Researcher: The target is a Streptomyces thioesterase: MTFFTFECPIRWSDMDANGHVNNAVYARYLEETRVNMFADLVPSDPQERLRQNFVVSEQTMKFLQPLVYRTEPVAIVARVTGMKAVSFSLECEIQDDQATYLKASTLMAAYDSTQGRVRRLTAAERDSLSRFTECRDSLAA

The starting minibinder is: MSLQSVAEELAEASLDYLQAKGFKSSKEKTVDFGNYRIKVYATVEKEGDYYTATTRFEYEKIN

Co-folded model of the target and the binder:
Amino acid sequence: MTFFTFECPIRWSDMDANGHVNNAVYARYLEETRVNMFADLVPSDPQERLRQNFVVSEQTMKFLQPLVYRTEPVAIVARVTGMKAVSFSLECEIQDDQATYLKASTLMAAYDSTQGRVRRLTAAERDSLSRFTECRDSLAA
Amino acid sequence: MSLQSVAEELAEASLDYLQAKGFKSSKEKTVDFGNYRIKVYATVEKEGDYYTATTRFEYEKIN
């Protein structure tokens, strides 16, 4: 199984009054992860970016343990767990060698922002996303 | 600023608001951004010792 890993900096300003990362801030960490994970899919032409966009349809976060400020980044590990004609699912964990702090599920939709419509994933997008899924096809050989 | 980044800011604000209201709560927020209307439905829930937050997004082109 292949994971995408993002080493996410923790900012002092991310702490709440109790000295832990504000639960709402984790959504931003997950967004930063996706930006880095999909960097190879961003077209250089700005108009093409509008036609080949992705949006979040739904995200669920489970807060397992508080995360405290430190200078070392925390790891965010992401994998693609489902891929359909117009959508794909991500599973993410925020962790280090001591704990898992958060688990998240994110449903992404391929989107055409010029038309305001969901679109099909392109072959290039499917190929890129497949790097982060477990493939079972080799068993048939 | 992108459509998705505006949606994520709205989601973050909604979740922060819900934490202040206590648990087992929901919020719907809407913002217009360019030719888009973005709706965020956020729920925060405590199940045993754990908190769960769910956000659902809707995007509507309005022109």
């Amino acid at each position: 199984m292949t994971f995408f890993t993002f080493e996410c900096p923790i900012r002092w300003s991310d702490m709440d009054a109790n000295g832990h990362v504000n639960n709402a801030v984790y959504a931003r960490y997950l967004e930063e992860t996706r930006v880095n994970m999909f960097a190879d899919l961003v077209p250089s032409d700005p108009q093409e970016r509008l036609r080949q966009n992705f949006v979040v349809s739904e995200q669920t976060m489970k807060f397992l343990q508080p995360l405290v400020y430190r200078t070392e980044p925390v790891a965010i590990v992401a994998r693609v767990t489902g891929m359909k004609a117009v959508s794909f699912s991500l599973e993410c964990e925020i962790q280090d060698d001591q704990a898992t702090y958060l688990k998240a599920s994110t449903l992404m939709a391929a989107y055409d922002s010029t038309q305001g419509r969901v679109r099909r994933l392109t072959a290039a997008e499917r190929d890129s996303l497949s790097r982060f899924t477990e493939c079972r096809d080799s068993l048939a050989a | 600023m992108s459509l998705q980044s505006v949606a994520e800011e709205l989601a973050e604000a909604s979740l922060d608001y819900l934490q202040a209201k206590g648990f087992k709560s929901s919020k719907e927020k809407t913002v217009d951004f360019g030719n888009y209307r973005i709706k965020v439905y956020a729920t925060v829930e405590k199940e045993g010792d754990y908190y769960t937050a769910t956000t659902r997004f809707e995007y509507e082109k309005i022109n």

Modeller: All structures and outcomes here come from a prediction model, so real binding may differ.

Researcher: The first step edits the binder's third strand with Thr52Trp and Lys61Ala. Thr52 only grazes the target, while Lys61 hydrogen-bonds to the backbone of target Thr114 and rests on Gly116. What happens to affinity?

Modeller: Predicted affinity falls, so the starting design stays the template. Trp52 packs on target Thr60 and Lys62, but Ala61 loses its contacts, which may outweigh that gain.

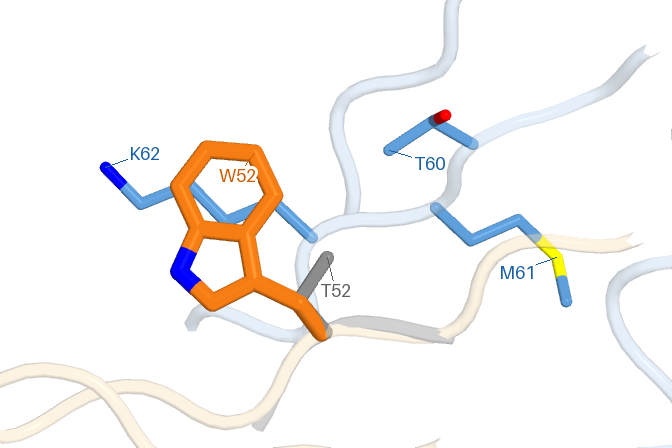
Thr52Trp beside target Thr60, Met61 and Lys62, with the old side chain gray, the new one orange and target residues blue. Each close-up shows one of several predicted models, with close polar atoms joined by dashes; the text counts only contacts that most of the models share.

Researcher: Any benefit from Leu15Glu with Phe57Ile? Leu15, in the binder's helix, touches target Ala24. Phe57 packs on target Val56 and pairs backbones with Ser57.

Modeller: None, it's a predicted liability. Ile57 keeps both interactions, but Glu15 leaves Ala24, and the binder's hydrogen bonds to target Asn22 disappear. A charge may suit this nonpolar contact poorly.

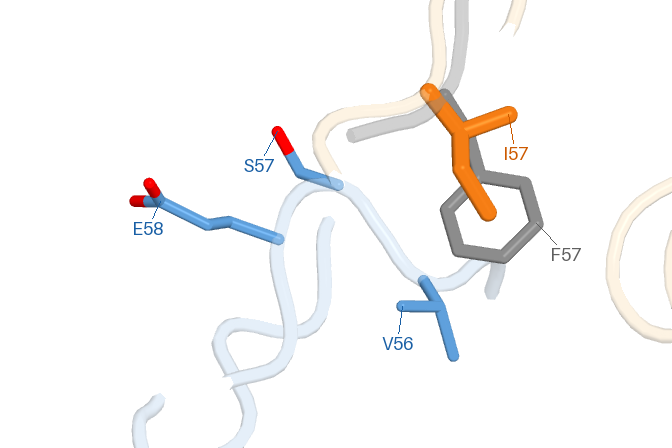
Phe57Ile near target Val56, Ser57 and Glu58.

Researcher: Binder Ala53 and Thr55 pair backbones with target Met61 and Gln59, and Ala53 also touches Phe63. Where does Ala53Gly with Thr55Met land against the template?

Modeller: Below it, in the predictions. The pairing survives and Met55 packs on target Gln59 and Met61, but Gly53 loses Phe63. Glycine's flexibility may also loosen the strand.

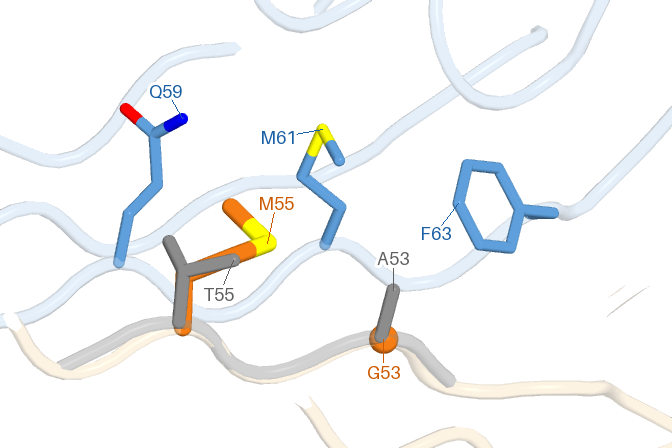
Ala53Gly and Thr55Met with target Gln59, Met61 and Phe63.

Researcher: What's the verdict on Tyr36Leu with Ala53Pro? Ala53 is that paired residue. Tyr36, in the binder's second strand, lies against target Tyr111, Ser113 and Gly116, hydrogen-bonding to the backbone of the latter two.

Modeller: Very unfavorable: the model cannot place this binder reliably. Proline lacks the backbone NH used in strand pairing, and leucine lacks tyrosine's hydroxyl, so either could be responsible.

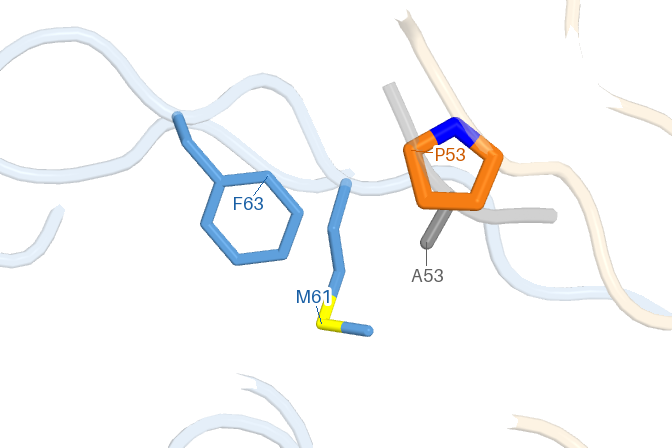
Ala53Pro beside target Met61 and Phe63.

Researcher: Binder Glu12 touches target Ala24 and forms a salt bridge with Arg28. Binder Tyr59 packs on target Val55 and hydrogen-bonds to Val56's backbone. How does affinity respond to Glu12His with Tyr59Val?

Modeller: Predicted affinity falls sharply. His12 keeps Ala24 without the salt bridge, and Val59 merely brushes target Tyr111. Losing the charge and losing the ring's reach could both matter.

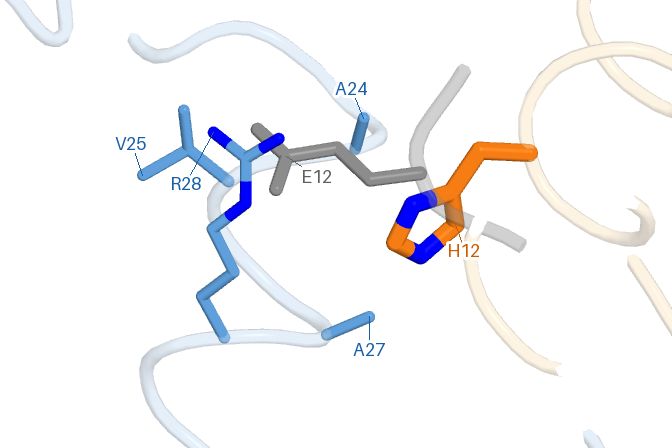
Glu12His among target Ala24, Val25, Ala27 and Arg28.

Researcher: Is anything gained from Leu3Val with Tyr59Ser? Leu3 packs on target Tyr111, close to Tyr59's site at Val55 and Val56.

Modeller: No, the predicted cost is large. Both shorter side chains lose their packing, and binder Gln4 lets go of target Val56. This hydrophobic patch probably needs longer residues.

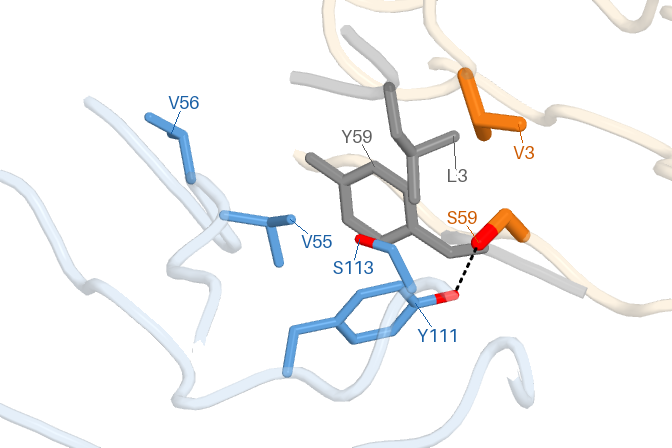
Leu3Val and Tyr59Ser near target Val55, Val56 and Tyr111.

Researcher: Where does Ser5Gly with Lys61Glu land? Ser5 skims target Glu31, and Lys61 holds the target loop at Thr114 and Gly116.

Modeller: Below the template, by prediction. Glu61 loses the hydrogen bond and only grazes the loop, probably because a carboxylate cannot donate to a backbone carbonyl. Gly5 still skims Glu31 but may weaken the binder's helix.

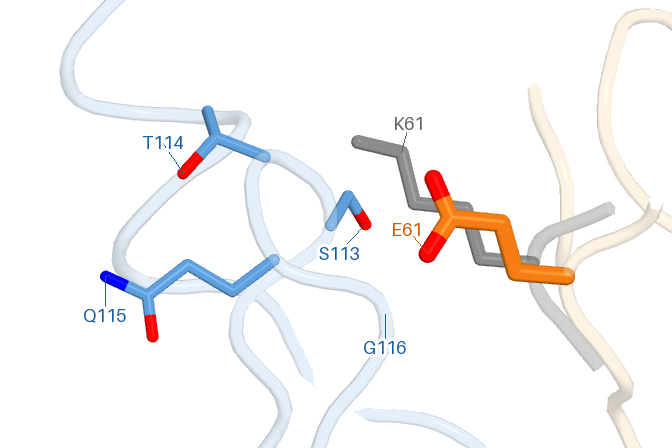
Lys61Glu by target Ser113, Thr114, Gln115 and Gly116.

Researcher: And the verdict on Tyr36His with Tyr59Asn? These tyrosines bond to the target backbone, the first at Ser113 and Gly116, the second at Val56.

Modeller: Strongly unfavorable, with much weaker predicted binding. Both replacements make only glancing contact. They can form hydrogen bonds, but seem too short to reach these partners.

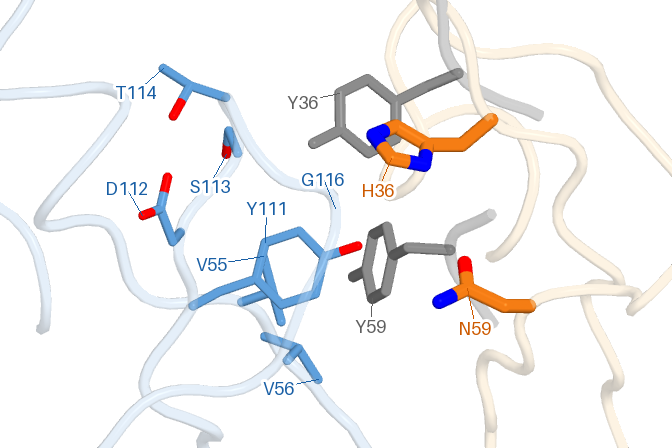
Tyr36His and Tyr59Asn near target Val55, Val56, Tyr111, Ser113 and Gly116.

Researcher: Ile62, in the binder's tail, has no lasting target contact. What does Ile62Leu do to affinity?

Modeller: Predicted affinity holds about steady, and the template stays. Leu62 is equally uninvolved. Binder Lys61 trades its hydrogen bond for packing on target Thr114 and Gln115, so that bond looks replaceable.

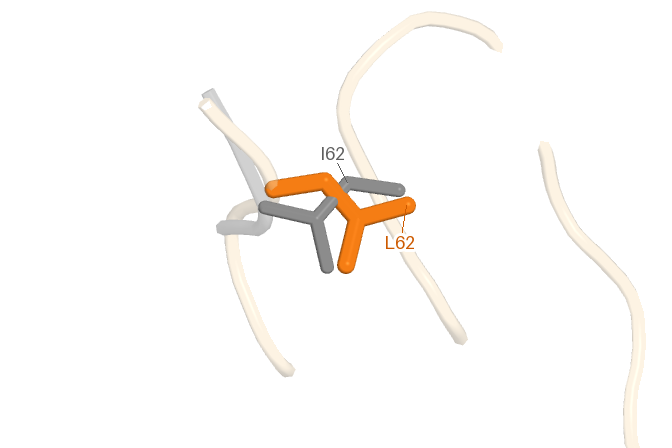
Ile62Leu, with no target residue close enough to draw.

Researcher: Any benefit from Glu8Tyr with Tyr36Ser? Glu8 forms a salt bridge with target Arg34 while pressing against the like-charged Glu31. Tyr36 covers target Tyr111, Ser113 and Gly116.

Modeller: None, predicted binding weakens. Tyr8 packs on target Glu31 and Val56 and hydrogen-bonds to Arg34, while Ser36 just bonds to Tyr111. These apparently cannot replace the salt bridge, Tyr36's coverage and the contacts also lost at target Asn22 and Ala24.

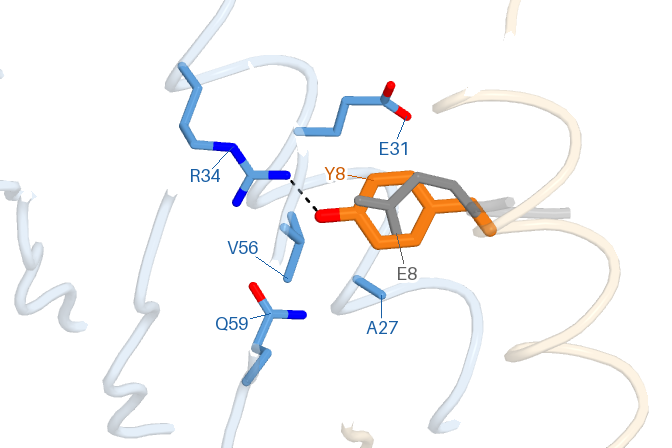
Glu8Tyr among target Glu31, Arg34 and Val56.

Researcher: Binder Gln19, in a loop, hydrogen-bonds to target Asn22 and Asn23, and Ala53 pairs with target Met61. Where does Gln19Leu with Ala53Pro land?

Modeller: Far below the template, with no trustworthy predicted pose. Proline is common to both variants that lose their pose, which suggests broken strand pairing, though it never appears alone.

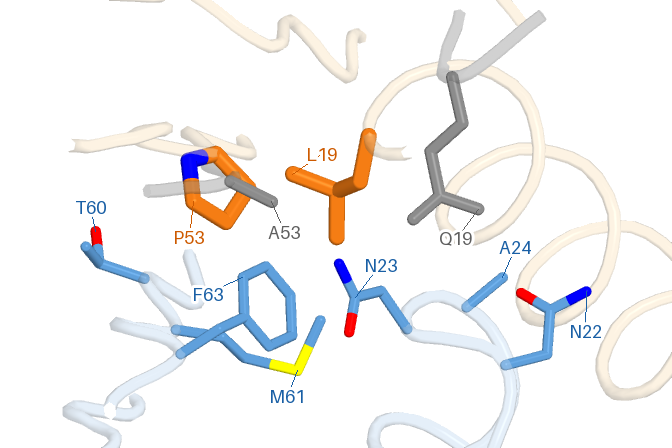
Gln19Leu and Ala53Pro, overlaid on the earlier design's pose, near target Asn22, Asn23, Met61 and Phe63.

Researcher: What's the verdict on Tyr59Met alone, replacing the ring that meets target Val55 and Val56?

Modeller: Unfavorable, with far weaker predicted binding. Met59 still touches Val55 but loses the hydrogen bond to Val56, and binder Tyr36 and Lys61 each lose some packing. Hydrophobic length seems insufficient: the ring and hydroxyl probably organize this corner, consistent with the valine, serine and asparagine variants.

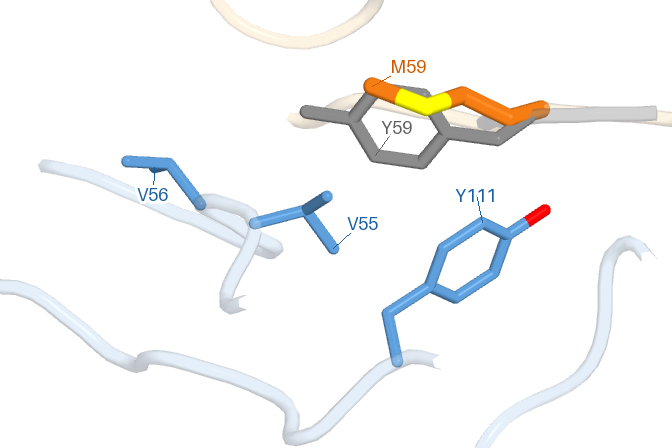
Tyr59Met beside target Val55, Val56 and Tyr111.

Researcher: In the binder's helix, Asp16 hydrogen-bonds to target Asn22, and Tyr17 makes no lasting contact. What happens to affinity with Asp16Arg and Tyr17Leu?

Modeller: Predicted affinity rises, and this becomes the template. The contacts don't explain it: Arg16 sits near the like-charged target Arg28, Leu17 stays off the target, and the bonds to Asn22 vanish. Both new residues favor helices, which might help.

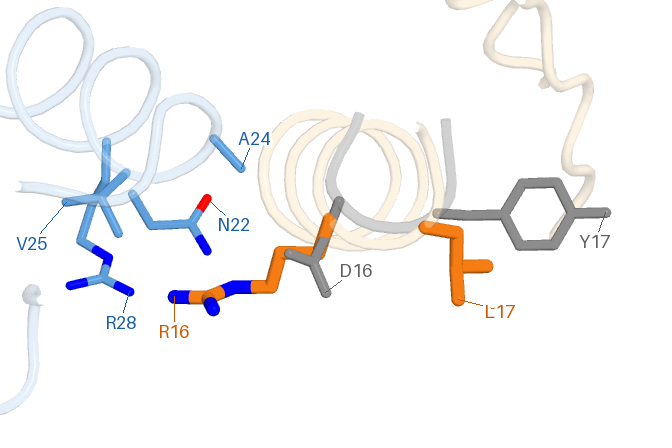
Asp16Arg and Tyr17Leu near target Asn22, Ala24 and Arg28.

Researcher: Do Gln4Asp and Arg16Asp bring any benefit? Gln4 packs on target Val55 and Val56 and bonds to the latter's backbone. Arg16 lies near target Arg28.

Modeller: No, they're a predicted liability. Asp16 regains target Asn22. Asp4 keeps the backbone bond and forms a salt bridge with target Arg34, but loses the Val56 packing and approaches the acidic Glu31. That repulsion or the reversal at 16 could be the cause.

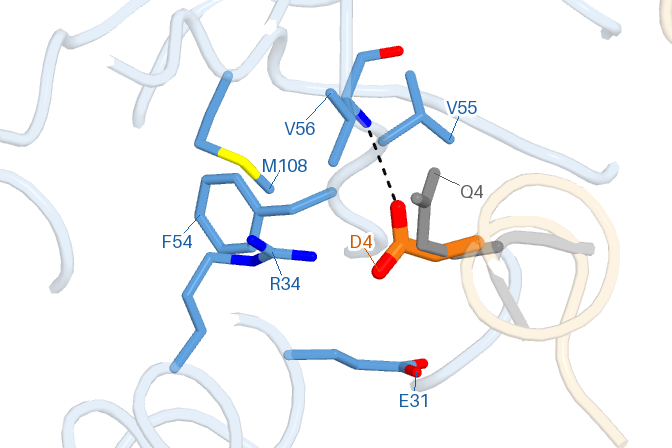
Gln4Asp among target Glu31, Arg34, Val55 and Val56.

Researcher: Ala20, in the loop after the binder's helix, has no lasting target contact. Where does Ala20Phe land?

Modeller: Above the template in the predictions, so it carries forward. Phe20 packs on target Asn23 and Phe63, and binder Leu15 now also meets target Met61. The ring probably covers surface that alanine cannot reach.

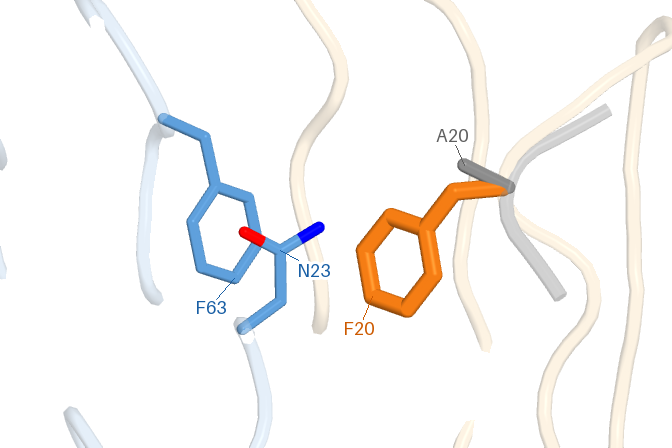
Ala20Phe with target Asn23 and Phe63.

Researcher: What's the verdict on Glu8Asp, shortening the acid that sits against target Glu31 and Arg34?

Modeller: Indifferent, with no real change in predicted binding, so the template stays. Asp8 keeps both the salt bridge to Arg34 and the awkward closeness to Glu31. Either acid seems to serve.

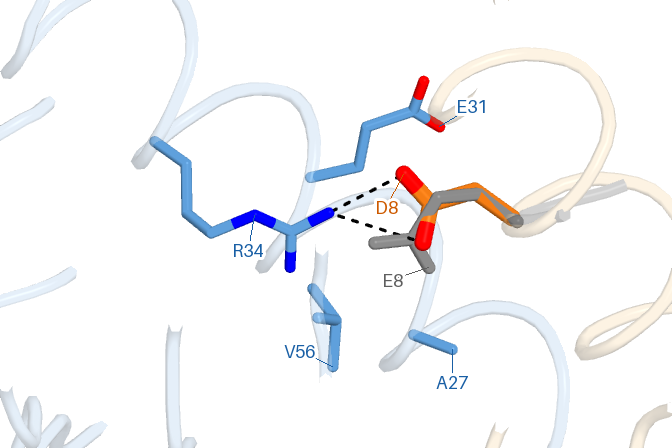
Glu8Asp near target Ala27, Glu31, Arg34 and Val56.

Researcher: Binder Leu3 rests on target Tyr111, and Phe20 on target Asn23 and Phe63. How does affinity change with Leu3Ile and Phe20Glu?

Modeller: Predicted affinity falls. Ile3 keeps Tyr111 and adds target Val55, but Glu20 loses contact, and binder Leu15 leaves target Met61. Since Phe20 helps on its own, its removal is the likelier cause.

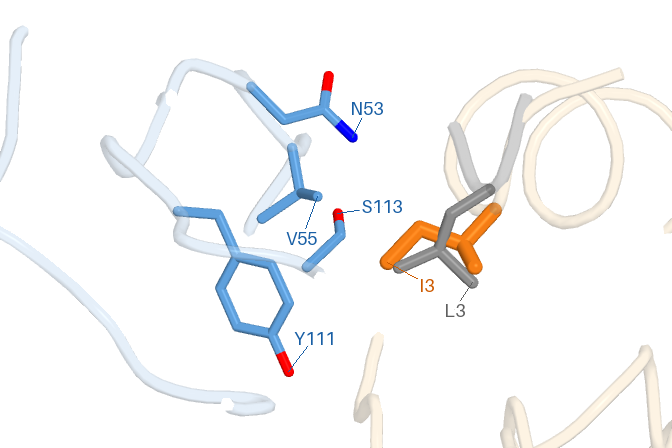
Leu3Ile beside target Val55, Tyr111 and Ser113.

Researcher: Any benefit from Glu8Asp together with Thr52Val? Glu8 bridges to target Arg34, and Thr52 only brushes target Thr60, Met61 and Lys62.

Modeller: Yes, a predicted benefit, and both edits enter the template. Asp8 keeps the salt bridge, Val52 packs on target Lys62, and binder Glu12 adds packing on target Arg28. Glu8Asp alone is neutral, which points to Val52 or the combination. Valine suits strands and may fit lysine's nonpolar stem.

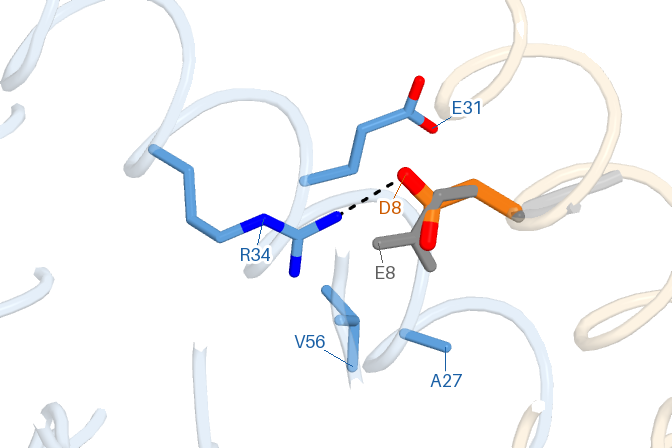
Glu8Asp with target Glu31 and Arg34.

Researcher: Binder Glu12 holds target Ala24 and Arg28, while Leu15 packs on target Ala24 and Met61. Where does Glu12Leu with Leu15Arg land?

Modeller: Far below the template, by prediction. Both new residues only graze the target, and the salt bridges to target Arg28 and Arg34 are gone, despite a new one between binder Glu47 and target Lys62. Removing an acid and putting a charge at a nonpolar contact probably displaces the helix.

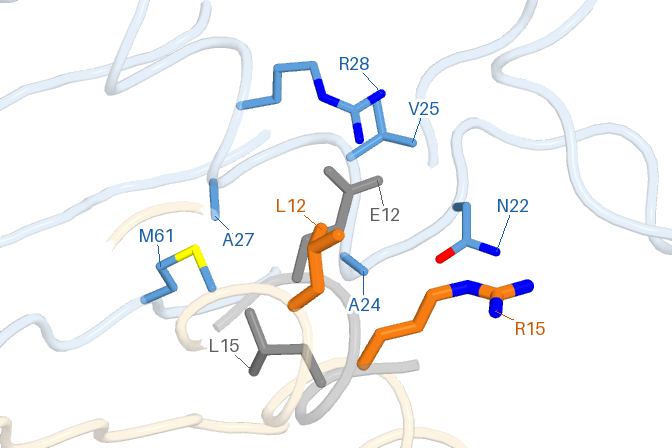
Glu12Leu and Leu15Arg near target Asn22, Ala24, Arg28 and Met61.

Researcher: Which design is best overall?

Modeller: The one carrying Glu8Asp, Asp16Arg, Tyr17Leu, Ala20Phe and Thr52Val. It is predicted to bind far better than the start, with a confidently modelled interface.

Its sequence is: MSLQSVADELAEASLRLLQFKGFKSSKEKTVDFGNYRIKVYATVEKEGDYYVATTRFEYEKIN

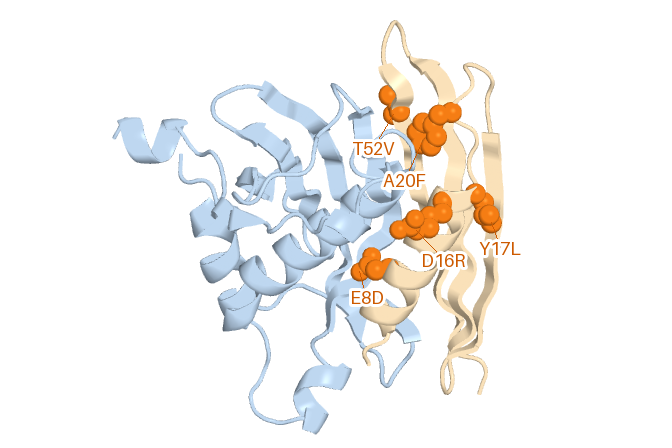
The whole final complex, with the target pale blue, the binder pale orange and side chains that differ from the start as orange spheres.

Researcher: What does this target want from a binder?

Modeller: The predictions favor a strand, binder residues 51 to 57, paired with the target's backbone from Ser57 to Phe63, with valine at 52 and alanine at 53. Tyr59 is the clearest side-chain requirement, packing and hydrogen-bonding at target Val55 and Val56. Tyr36 appears to do similar work from target Tyr111 to Gly116, supported by binder Leu3 and Lys61.

Along the binder's helix, they favor glutamine at 4, acids at 8 and 12 facing target Arg34 and Arg28, and leucine at 15. Arg16 with Leu17 helps for unclear reasons, and Phe20 adds aromatic packing on target Phe63.

They disfavor replacing Tyr59. From paired edits, and so less certainly, they also argue against proline or glycine at 53, a smaller residue at 36, charges at 15 or 20, and losing the acid at 12.